Redesigning a nanobody against an XRE family transcriptional regulator

The target is a DNA-binding XRE family transcriptional regulator from Paracoccaceae.

Target sequence: MSLNTLAAGEDELLPADYVNRLLNGENALCVYRDLRGMTQAALAEKAGVNRVTVAEIETGRKQGSVATLRALANALGVSLDDLAD

Starting nanobody, with residues numbered in order along the chain: EVQLVESGGGLVQTGDSLRLSCAASGSTGIPKIMAWFRQAPGKQRELVARVTRNLITEYADFAKVRFTISRDTAKQTVYLQMSSLRPEDTAVYYCAVLLRGKGYWGQGTQVTVSS

This is the structural model for those sequences.
């Protein structure tokens, strides 16, 4: 992913429904995955991570390592900052 | 923890202008989005306007002509300039920010517009 893609993603005007979900405390991984139209399985495959790990991060049972979150961010075309708490 | 401090609300007359301010503190990060919402009695909280860190703005239909959102990234502050206020604008106005995938809300500031 190029730097221009990350900057464009930051400039992207997220649909109001997705912004509301994030502001109301929904897990960012889940919201961005939904925005990209991906299942947990598809995201896990693209990111090269365990599907169970994706599910556990989305429910809050697992925080995820920096390496895992970076892989997920890259697969979603967002910055690590968008997913890190 | 991010803390949001709103100011600028009050009681005004129809046709008046009012400027709301909201300063974000407690974090060194730059919010992806800063926004104003409002909630009138008995109604759902609704978006008024939002602005990205690259200053791209979006307004609700009722706000497009009369309200202007802006932000000062160096001060981590978002503003809402409201003009030609009407009684229908009476509400609690809330500042909200999205930072690192997490949303934060202010306590709200009351705006009351009398006839």
């Amino acid at each position: 992913m190029s730097l221009n893609t990350l900057a464009a993603g930051e400039d992207e005007l997220l649909p109001a429904d997705y912004v509301n979900r994030l502001l109301n405390g929904e897990n960012a991984l889940c919201v961005y995955r939904d925005l990209r139209g991906m299942t947990q399985a598809a995201l896990a495959e693209k990111a090269g991570v365990n599907r169970v790990t994706v599910a556990e991060i989305e429910t809050g049972r697992k925080q995820g390592s920096v390496a895992t979150l970076r892989a997920l961010a890259n697969a979603l075309g967002v910055s690590l900052d968008d997913l890190a708490d | 923890e991010v803390q949001l401090v709103e100011s600028g609300g009050g009681l005004v007359q129809t046709g008046d202008s009012l400027r709301l301010s909201c300063a974000a503190s407690g974090s060194t990060g730059i919010p992806k989005i800063m926004a104003w919402f409002r909630q009138a009695p008995g109604k759902q909280r609704e978006l008024v306007a939002r602005v990205t860190r690259n200053l791209i703005t979006e307004y609700a239909d009722f706000a497009k002509v009369r309200f202007t959102i802006s932000r000062d990234t160096a001060k981590q502050t978002v503003y809402l300039q409201m003009s030609s206020l009407r009684p229908e604008d009476t509400a609690v106005y809330y500042c909200a920010v999205l930072l690192r995938g997490k949303g934060y809300w202010g306590q709200g500031t009351q705006v009351t517009v009398s006839s």

Structures and outcomes alike are computed: each effect is a structure prediction model's reading of the interface, and no experiment has confirmed any of it.

Problem: Step 1 begins from the parent, meaning the best design so far, which for now is the starting nanobody. The edits are I56R in CDR2 and G103F in CDR3. Ile56 only grazes the target's Asp11, and Gly103 lightly meets the target's Leu22 and Leu23. Would I56R + G103F leave the binder binding the target any differently from the parent?

Solution: Yes, the prediction is far weaker binding, so the parent stays. The model finds no dependable placement for either new residue, which leaves no new contacts to read. A large ring may simply not fit where glycine had no side chain, but the two edits are not tested apart.

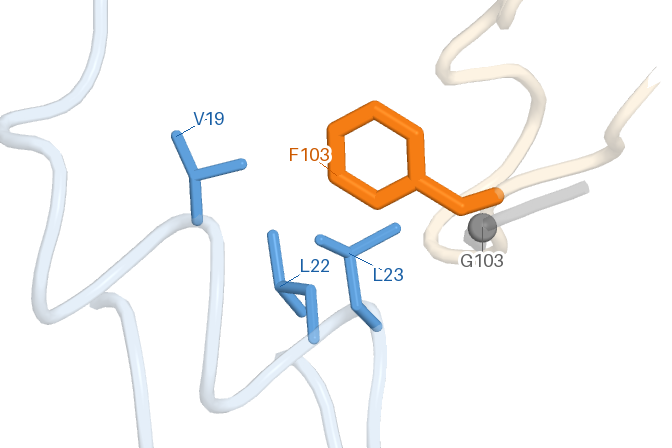
Close-up of G103F near the target's Val19, Leu22 and Leu23, with the old side chain in gray, the new one in orange and the target's residues in blue. In every panel, a dashed line is a polar contact in that particular model; only those that persist from model to model count as bonds in the text.

Problem: Step 2 pairs K32V in CDR1 with E58Q in CDR2. Lys32 forms a salt bridge with the target's Asp82, while Glu58 rests against the target's Leu13. I'm working through a panel of designs and would welcome a view: does K32V + E58Q make the binder stick better to the target?

Solution: No, binding is predicted to get worse, and the parent stays. Val32 merely skims the target's Asp81 and Asp82. Gln58 leaves Leu13 for faint contact with the target's Leu14 and Ala16, and the binder's Arg50 shifts from Leu13 to Val19. The likeliest cost is at position 32, where valine has no charge to offer Asp82.

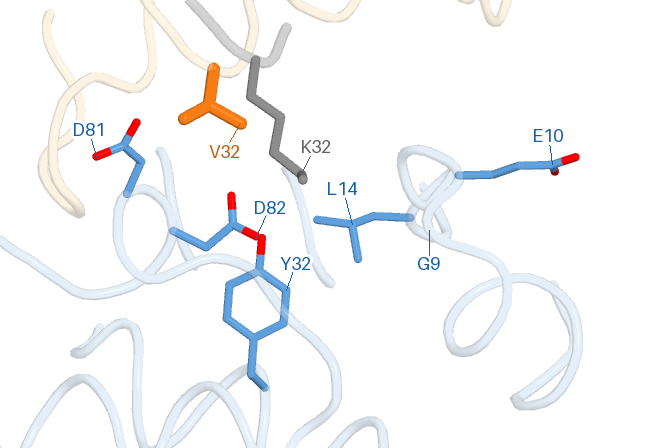
Close-up of K32V, with the target's Leu14, Tyr32, Asp81 and Asp82 among the residues drawn.

Problem: Step 3 makes R50Y + T52P, both in CDR2. Arg50 lies against the target's Leu13, and its side chain hydrogen-bonds to the backbone of the target's Leu14. Thr52 has slight contact with the target's Glu12 and Leu13. Do these edits strengthen or weaken the complex with the target?

Solution: Neither, according to the model: predicted binding is about the same, and the parent stays. Tyr50 keeps the hydrogen bond to Leu14's backbone and settles on the target's Ala16 and Val19. Pro52 holds no steady contact, while the binder's Arg53 now leans on the target's Asp11. Tyrosine, part polar and part greasy, can plausibly stand in for arginine here.

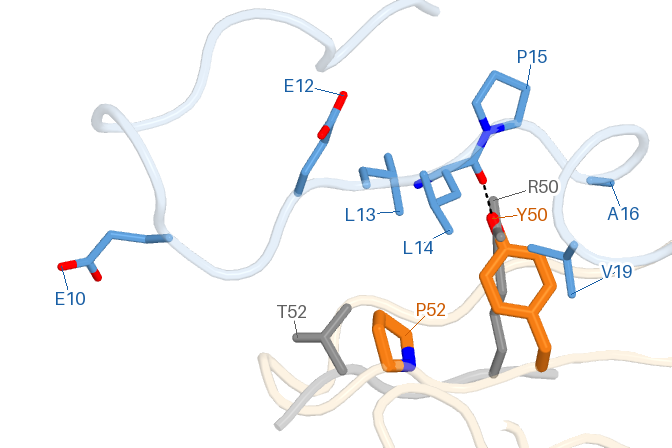
Close-up of R50Y + T52P, with the target's Leu13, Leu14, Ala16 and Val19 among the residues drawn.

Problem: Step 4 combines T52N in CDR2 with G101A in CDR3. Thr52 lightly touches the target's Glu12 and Leu13. Gly101 has only passing contact with the target's Leu22, Ala28, Asp81 and Asp82. Is the T52N + G101A variant a stronger binder than the parent?

Solution: Yes, far stronger by prediction, and it becomes the new parent. Ala101 forms a backbone-to-backbone hydrogen bond with the target's Asp81 and nestles against its Leu83 and Ala84. Asn52 still touches only lightly, now at Asp11 and Leu13. Ile56 gains Leu13, although Asn54 and Glu58 loosen their hold on Asp11 and Leu13. Alanine's small nonpolar side chain probably suits its spot, but Asn52 may share the credit.

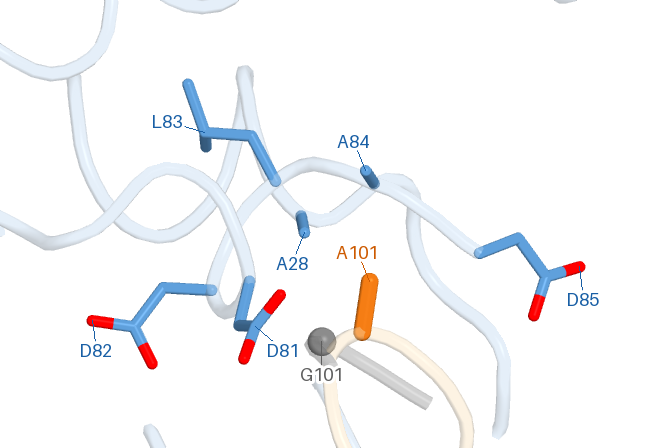
Close-up of G101A beside the target's Ala28, Asp81, Asp82, Leu83, Ala84 and Asp85.

Problem: Step 5 tries K32L in CDR1 with G103Y in CDR3. In the parent, Lys32 bridges to the target's Asp82 and also rests on its Leu14. Gly103 still brushes the target's Leu22 and Leu23. Would K32L + G103Y leave the binder binding the target any differently from the parent?

Solution: Yes, much more weakly, the model predicts, so the parent stays. Neither Leu32 nor Tyr103 gets a trustworthy placement. Leucine, like valine, cannot replace lysine's charge opposite Asp82, which probably hurts, but the new ring at 103 could be just as much to blame.

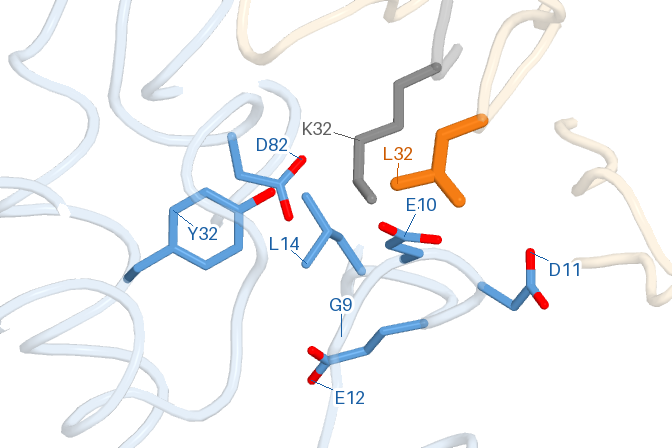
Close-up of K32L, with the target's Leu14, Tyr32 and Asp82 among the residues drawn.

Problem: Step 6 brings N54T in CDR2 and L98V in CDR3. Asn54 grazes the target's Asp11, and Leu98 sits against the target's Leu22. Does N54T + L98V make the binder stick better to the target?

Solution: No, predicted binding is worse, and the parent stays. Thr54 now rests on Asp11, and Val98 reaches both Leu22 and Leu23. Lys32 adds packing against the target's Tyr32 and Asp82, and Arg50 against its Pro15. In exchange, Phe37 in the framework lets go of the target's Asn20, and Ala101 of its Ala84. That tally does not explain the loss.

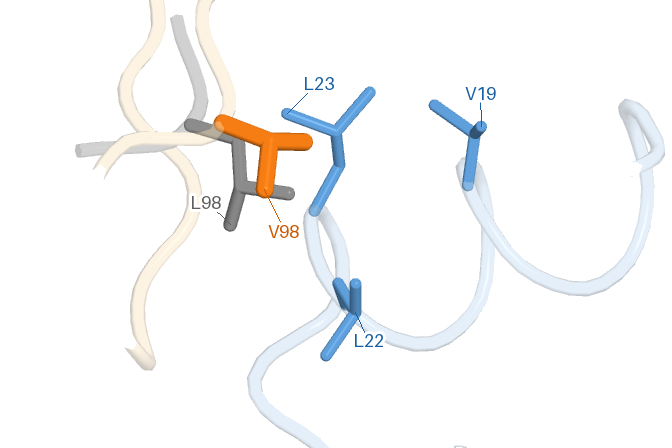
Close-up of L98V against the target's Val19, Leu22 and Leu23.

Problem: Step 7 makes N54G in CDR2 and A101G in CDR3. Asn54 barely reaches the target's Asp11. Ala101 holds the backbone bond to the target's Asp81 and rests on its Leu83 and Ala84. Do these edits strengthen or weaken the complex?

Solution: They weaken it, by prediction, and the parent stays. Gly54 has no steady contact, and Gly101 loses the Asp81 hydrogen bond, keeping only faint touches. Arg53 gains a salt bridge with Asp81, but Arg100 no longer packs there and Phe37 leaves Asn20. The missing alanine side chain is a likely cause, though N54G is not ruled out.

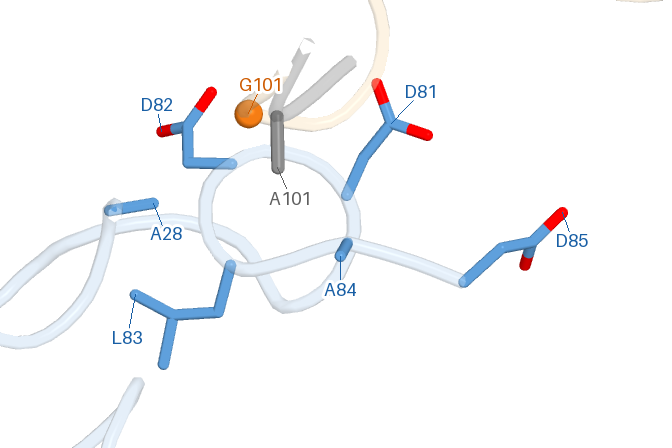
Close-up of A101G beside the target's Ala28, Asp81, Asp82, Leu83, Ala84 and Asp85.

Problem: Step 8 joins R50Y in CDR2 to L99D in CDR3. Arg50's side chain hydrogen-bonds to the backbone of the target's Leu14 and rests on its Val19. Leu99 has no steady contact with the target. Is the R50Y + L99D variant a stronger binder than the parent?

Solution: Yes, it is predicted to be stronger, and it becomes the new parent. Tyr50 keeps both of arginine's contacts and adds the target's Leu13. Asp99 remains without steady contact. Tyrosine's ring may suit this nonpolar patch better, but what Asp99 contributes is unclear.

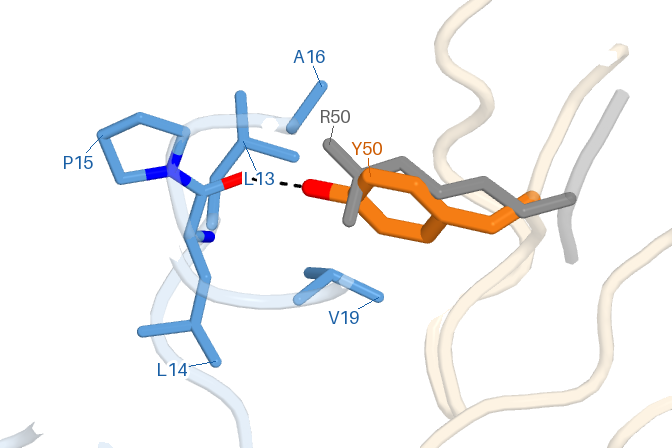
Close-up of R50Y among the target's Leu13, Leu14, Pro15, Ala16 and Val19.

Problem: Step 9 sets E58M in CDR2 beside A101G in CDR3. Glu58 lightly touches the target's Leu13, and Ala101 has its backbone bond to Asp81 plus packing on the target's Leu83 and Ala84. Would E58M + A101G leave the binder binding any differently from the parent?

Solution: Yes, more weakly, according to the prediction, and the parent stays. Met58 does settle on Leu13, and Leu98 gains the target's Leu23. Gly101, however, again loses the hydrogen bond and the packing. Those losses probably outweigh the greasy contacts gained elsewhere.

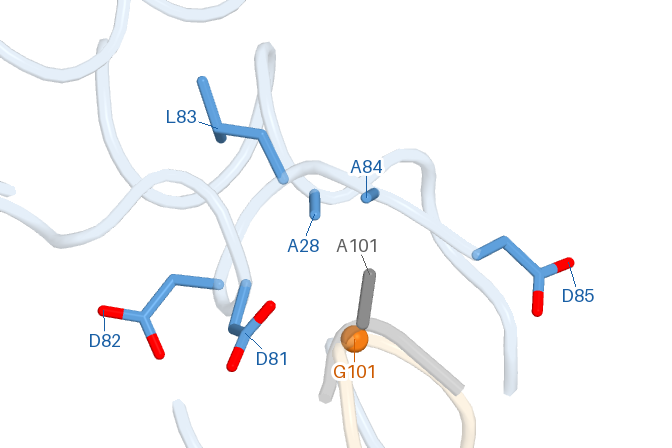
Close-up of A101G in step 9, with the target's Asp81, Leu83 and Ala84 among the residues drawn.

Problem: Step 10 applies R53Y in CDR2 and V97F in CDR3. Arg53 makes a salt bridge with the target's Asp11, rests on it, and hydrogen-bonds through its side chain to the backbone of the target's Glu10. Val97 just brushes the target's Leu23. Does R53Y + V97F improve the binder's grip?

Solution: No, predicted binding becomes far worse, and the parent stays. Tyr53 keeps only a faint touch on Asp11, and Phe97 still just brushes Leu23, even as Leu98 gains packing there. Tyrosine lacks the positive charge that pairs with Asp11, a likely part of the loss.

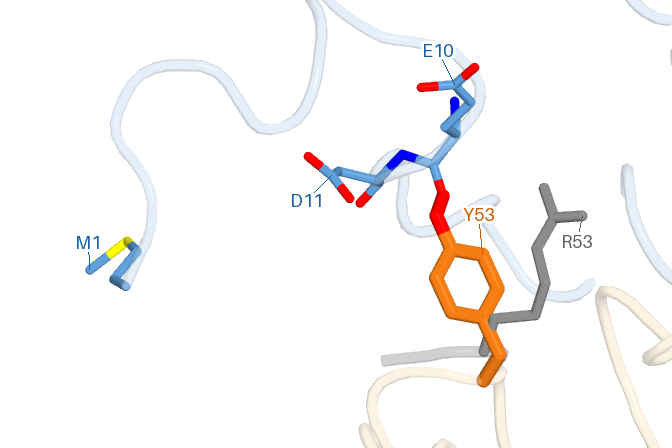
Close-up of R53Y near the target's Met1, Glu10 and Asp11.

Problem: Step 11 trims and swells the nonpolar core with I33V in CDR1 and A96V in CDR3. Ile33 lies on the target's Val19, and Ala96 on its Leu23. Does I33V + A96V strengthen or weaken the complex with the target?

Solution: It weakens it, the model predicts, and the parent stays. Both valines keep their predecessors' contacts. Around them, Tyr50 trades the target's Leu13 for Ala16, and the framework's Trp105 loses its packing on Leu23. Val96's extra bulk may crowd Trp105, though the shorter Val33 could also matter.

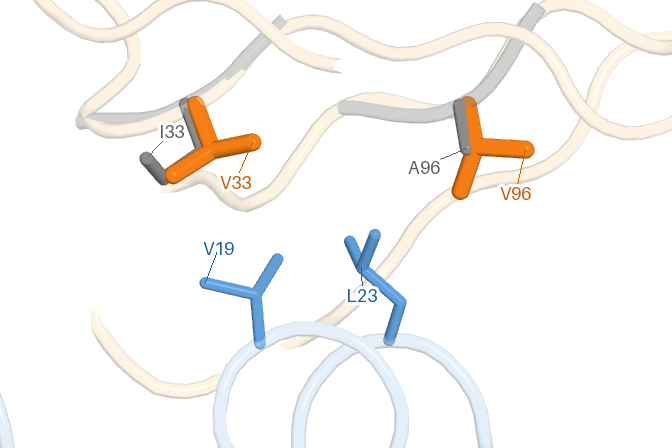
Close-up of I33V + A96V against the target's Val19 and Leu23.

Problem: Step 12 changes two CDR2 residues, N52K + N54T. Asn52 lightly touches the target's Asp11, Glu12 and Leu13, and Asn54 grazes Asp11. Is this variant a stronger binder than the parent?

Solution: No, it is predicted to be far weaker, and the parent stays. The whole binder shifts on the target. Lys52 bridges to Asp82, Arg53 to Asp81, Thr54 skims Asp81, and Leu98 gains Leu23. Meanwhile Ile33 loses Val19, and Tyr50 and Ile56 both lose Leu13. The new charge pairs may come at the expense of nonpolar packing.

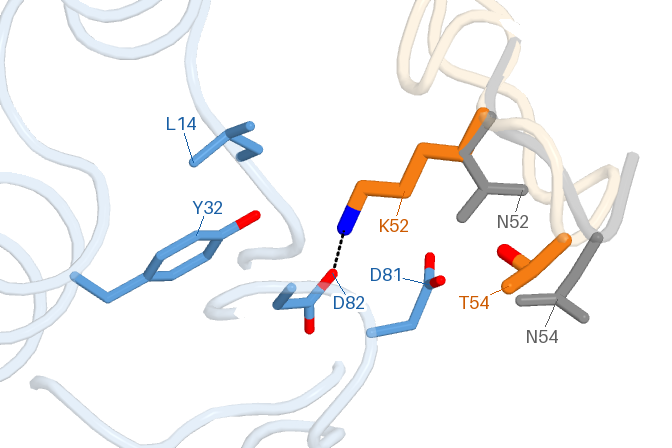
Close-up of N52K + N54T with the old binder laid onto the new pose, near the target's Leu14, Tyr32, Asp81 and Asp82.

Problem: Step 13 pairs N54K in CDR2 with L98F in CDR3. Asn54 has its slight contact with the target's Asp11, and Leu98 rests on the target's Leu22. Would N54K + L98F leave the binder binding the target any differently from the parent?

Solution: Yes, far more weakly by prediction, so the parent stays. Yet Lys54 now leans on Asp11, and Phe98 covers both Leu22 and Leu23. The contacts, if anything richer, do not account for so large a drop.

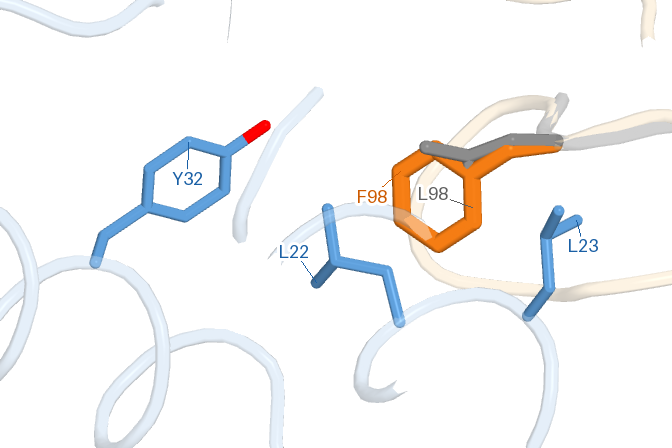
Close-up of L98F near the target's Leu22, Leu23 and Tyr32.

Problem: Step 14 introduces two leucines, N52L in CDR2 and G103L in CDR3. Asn52 lightly meets the target's Asp11, Glu12 and Leu13, and Gly103 its Leu22 and Leu23. Does N52L + G103L make the binder stick better?

Solution: No, predicted binding stays roughly where it was, and so does the parent. The binder shifts: Leu52 rests on Val19, Leu103 on Leu23, Ile33 on Leu22 and Leu23, and Ala35 on Leu23. Tyr50 gives up Leu13 and its bond to Leu14's backbone, and Ala96 leaves Leu23. New nonpolar contacts seem to offset the lost ones.

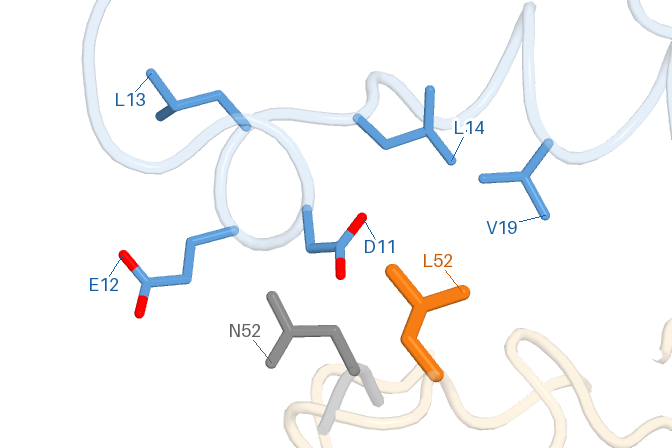
Close-up of N52L near the target's Asp11, Glu12, Leu13, Leu14 and Val19.

Problem: Step 15 makes N54G + E58D, both in CDR2. Asn54 grazes the target's Asp11, and Glu58 lightly touches its Leu13. Do the edits strengthen or weaken the complex with the target?

Solution: They strengthen it, by prediction, and this is the new parent. Gly54's backbone now hydrogen-bonds to Asp11, while Asp58 keeps its light touch. Tyr50 gains packing on the target's Ala16 and a hydrogen bond to its backbone, and Asn52's side chain bonds to Glu12's backbone. With no side chain in the way, glycine may let the loop sit closer, but E58D could contribute too.

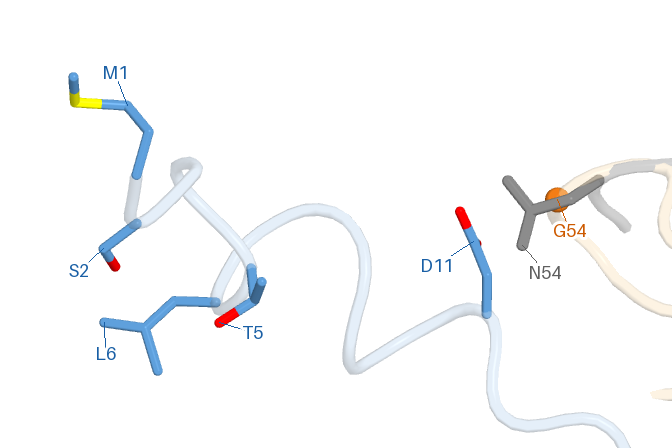
Close-up of N54G, with the target's Met1, Thr5, Leu6 and Asp11 among the residues drawn.

Problem: Step 16 tries N52I in CDR2 with L98Y in CDR3. Asn52's side chain now hydrogen-bonds to the backbones of the target's Asp11 and Glu12, and Leu98 rests on Leu22. Is the N52I + L98Y variant a stronger binder than the parent?

Solution: No, the model expects it to be weaker, and the parent stays. Ile52 rests on Leu13 and Leu14, Tyr98 on Leu22 and Leu23, and Ile56 on Glu12. Packing disappears between Lys32 and Asp82, Phe37 and Asn20, and Tyr50 and Leu13. Isoleucine also cannot make asparagine's hydrogen bonds, a plausible cost.

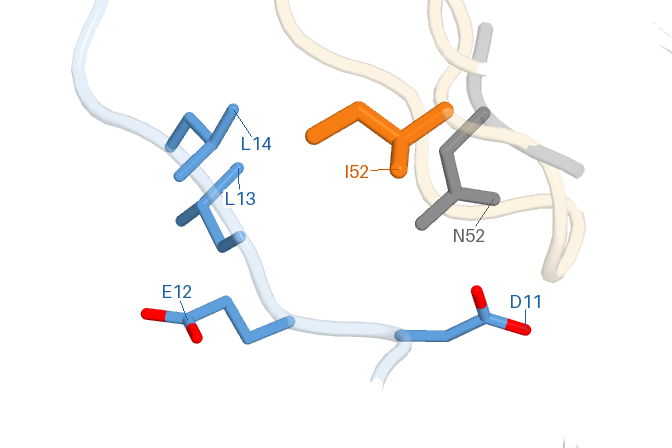
Close-up of N52I near the target's Asp11, Glu12, Leu13 and Leu14.

Problem: Step 17 makes L98T + G103D, both in CDR3. Leu98 rests on the target's Leu22, and Gly103 lightly touches Leu22 and Leu23. Would these edits leave the binder binding any differently from the parent?

Solution: Yes, far more weakly, the prediction says, and the parent stays. Neither new residue is placed with any confidence. A polar threonine and a charged aspartate are probably poor company for two leucines, though their shares cannot be separated.

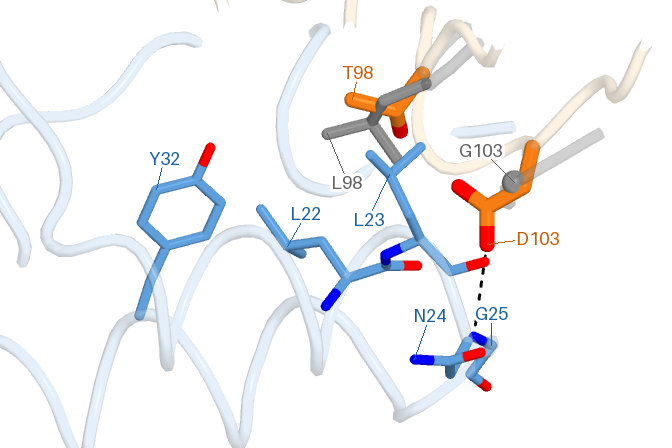
Close-up of L98T + G103D, with the target's Leu22, Leu23 and Tyr32 among the residues drawn.

Problem: Step 18 puts V97I and A101W into CDR3. Val97 brushes the target's Leu23, while Ala101 bonds backbone to backbone with Asp81 and rests on Leu83 and Ala84. Does V97I + A101W make the binder stick better to the target?

Solution: No, predicted binding is far worse, and the parent stays. Trp101 covers Leu83, Ala84 and Asp85 but loses the Asp81 bond, and Ile97 still only brushes Leu23. Tyr50 loses its contacts with Ala16, and Arg100 its bond to Asp85's backbone. Tryptophan is probably too big for alanine's place.

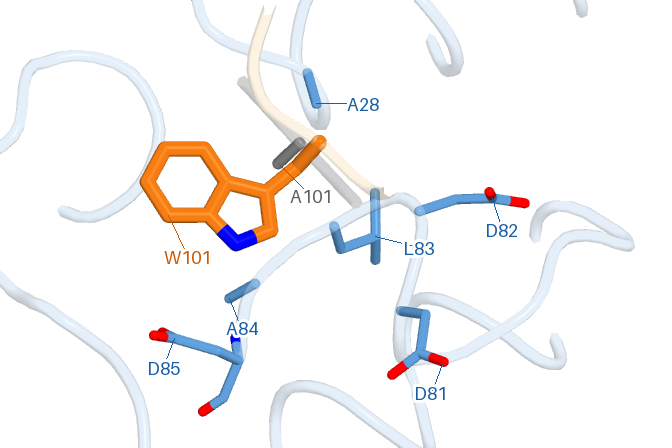
Close-up of A101W beside the target's Ala28, Asp81, Asp82, Leu83, Ala84 and Asp85.

Problem: Step 19 makes R100K + G103F, both in CDR3. Arg100 rests on the target's Asp81 and Asp85, and its side chain hydrogen-bonds to Asp85's backbone. Gly103 lightly touches Leu22 and Leu23. Do the edits strengthen or weaken the complex?

Solution: They weaken it greatly, by prediction, and the parent stays. Neither residue has a reliable placement, so there are no contacts to explain the result. Lysine keeps arginine's positive charge, so the bulky ring at 103 is the likelier suspect.

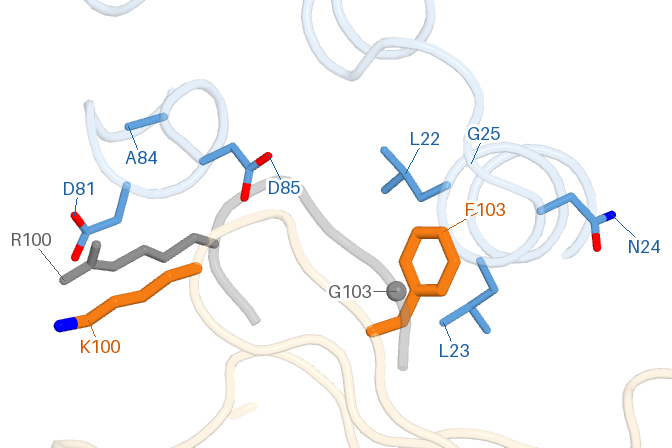
Close-up of R100K + G103F, with the target's Leu22, Leu23, Asp81 and Asp85 among the residues drawn.

The best design overall is the one from step 15. It carries R50Y + T52N + N54G + E58D + L99D + G101A, and it is predicted to bind far more strongly than the starting nanobody.

Final sequence: EVQLVESGGGLVQTGDSLRLSCAASGSTGIPKIMAWFRQAPGKQRELVAYVNRGLITDYADFAKVRFTISRDTAKQTVYLQMSSLRPEDTAVYYCAVLDRAKGYWGQGTQVTVSS

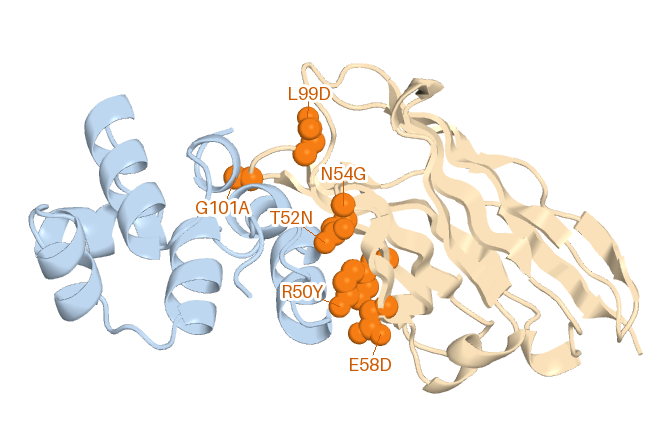
The whole final complex, with the target in pale blue, the binder in pale orange and the side chains that differ from the start shown as orange spheres.

What does this target want from a binder? The predictions favor a nonpolar center flanked by positive charge. Ile33, Ala96, Leu98 and Trp105 cover the target's Val19, Leu22 and Leu23. At 98, valine, phenylalanine, tyrosine and threonine all appear in weaker designs, so leucine looks best, though none is tested alone. Lys32 and Arg100 face the acidic Asp81, Asp82 and Asp85, and both replacements that strip the charge from 32 come with losses.

In CDR2, the predictions favor a side chain at 50 that is both greasy and able to hydrogen-bond, as tyrosine is. Position 52 suits asparagine, with leucine roughly neutral and lysine a poor companion. Glycine at 54 does well beside Asp58 but not beside Gly101, so its value depends on its partners or is masked by them. A short acid at 58 is compatible with the best design.

In CDR3, 101 wants something small: alanine does well, while glycine and tryptophan both come with losses. Position 103 is best left as glycine. Leucine is tolerated there in one pairing, but aromatic rings and aspartate appear only in much weaker designs. Because every step changes two residues, these remain leads to test one at a time.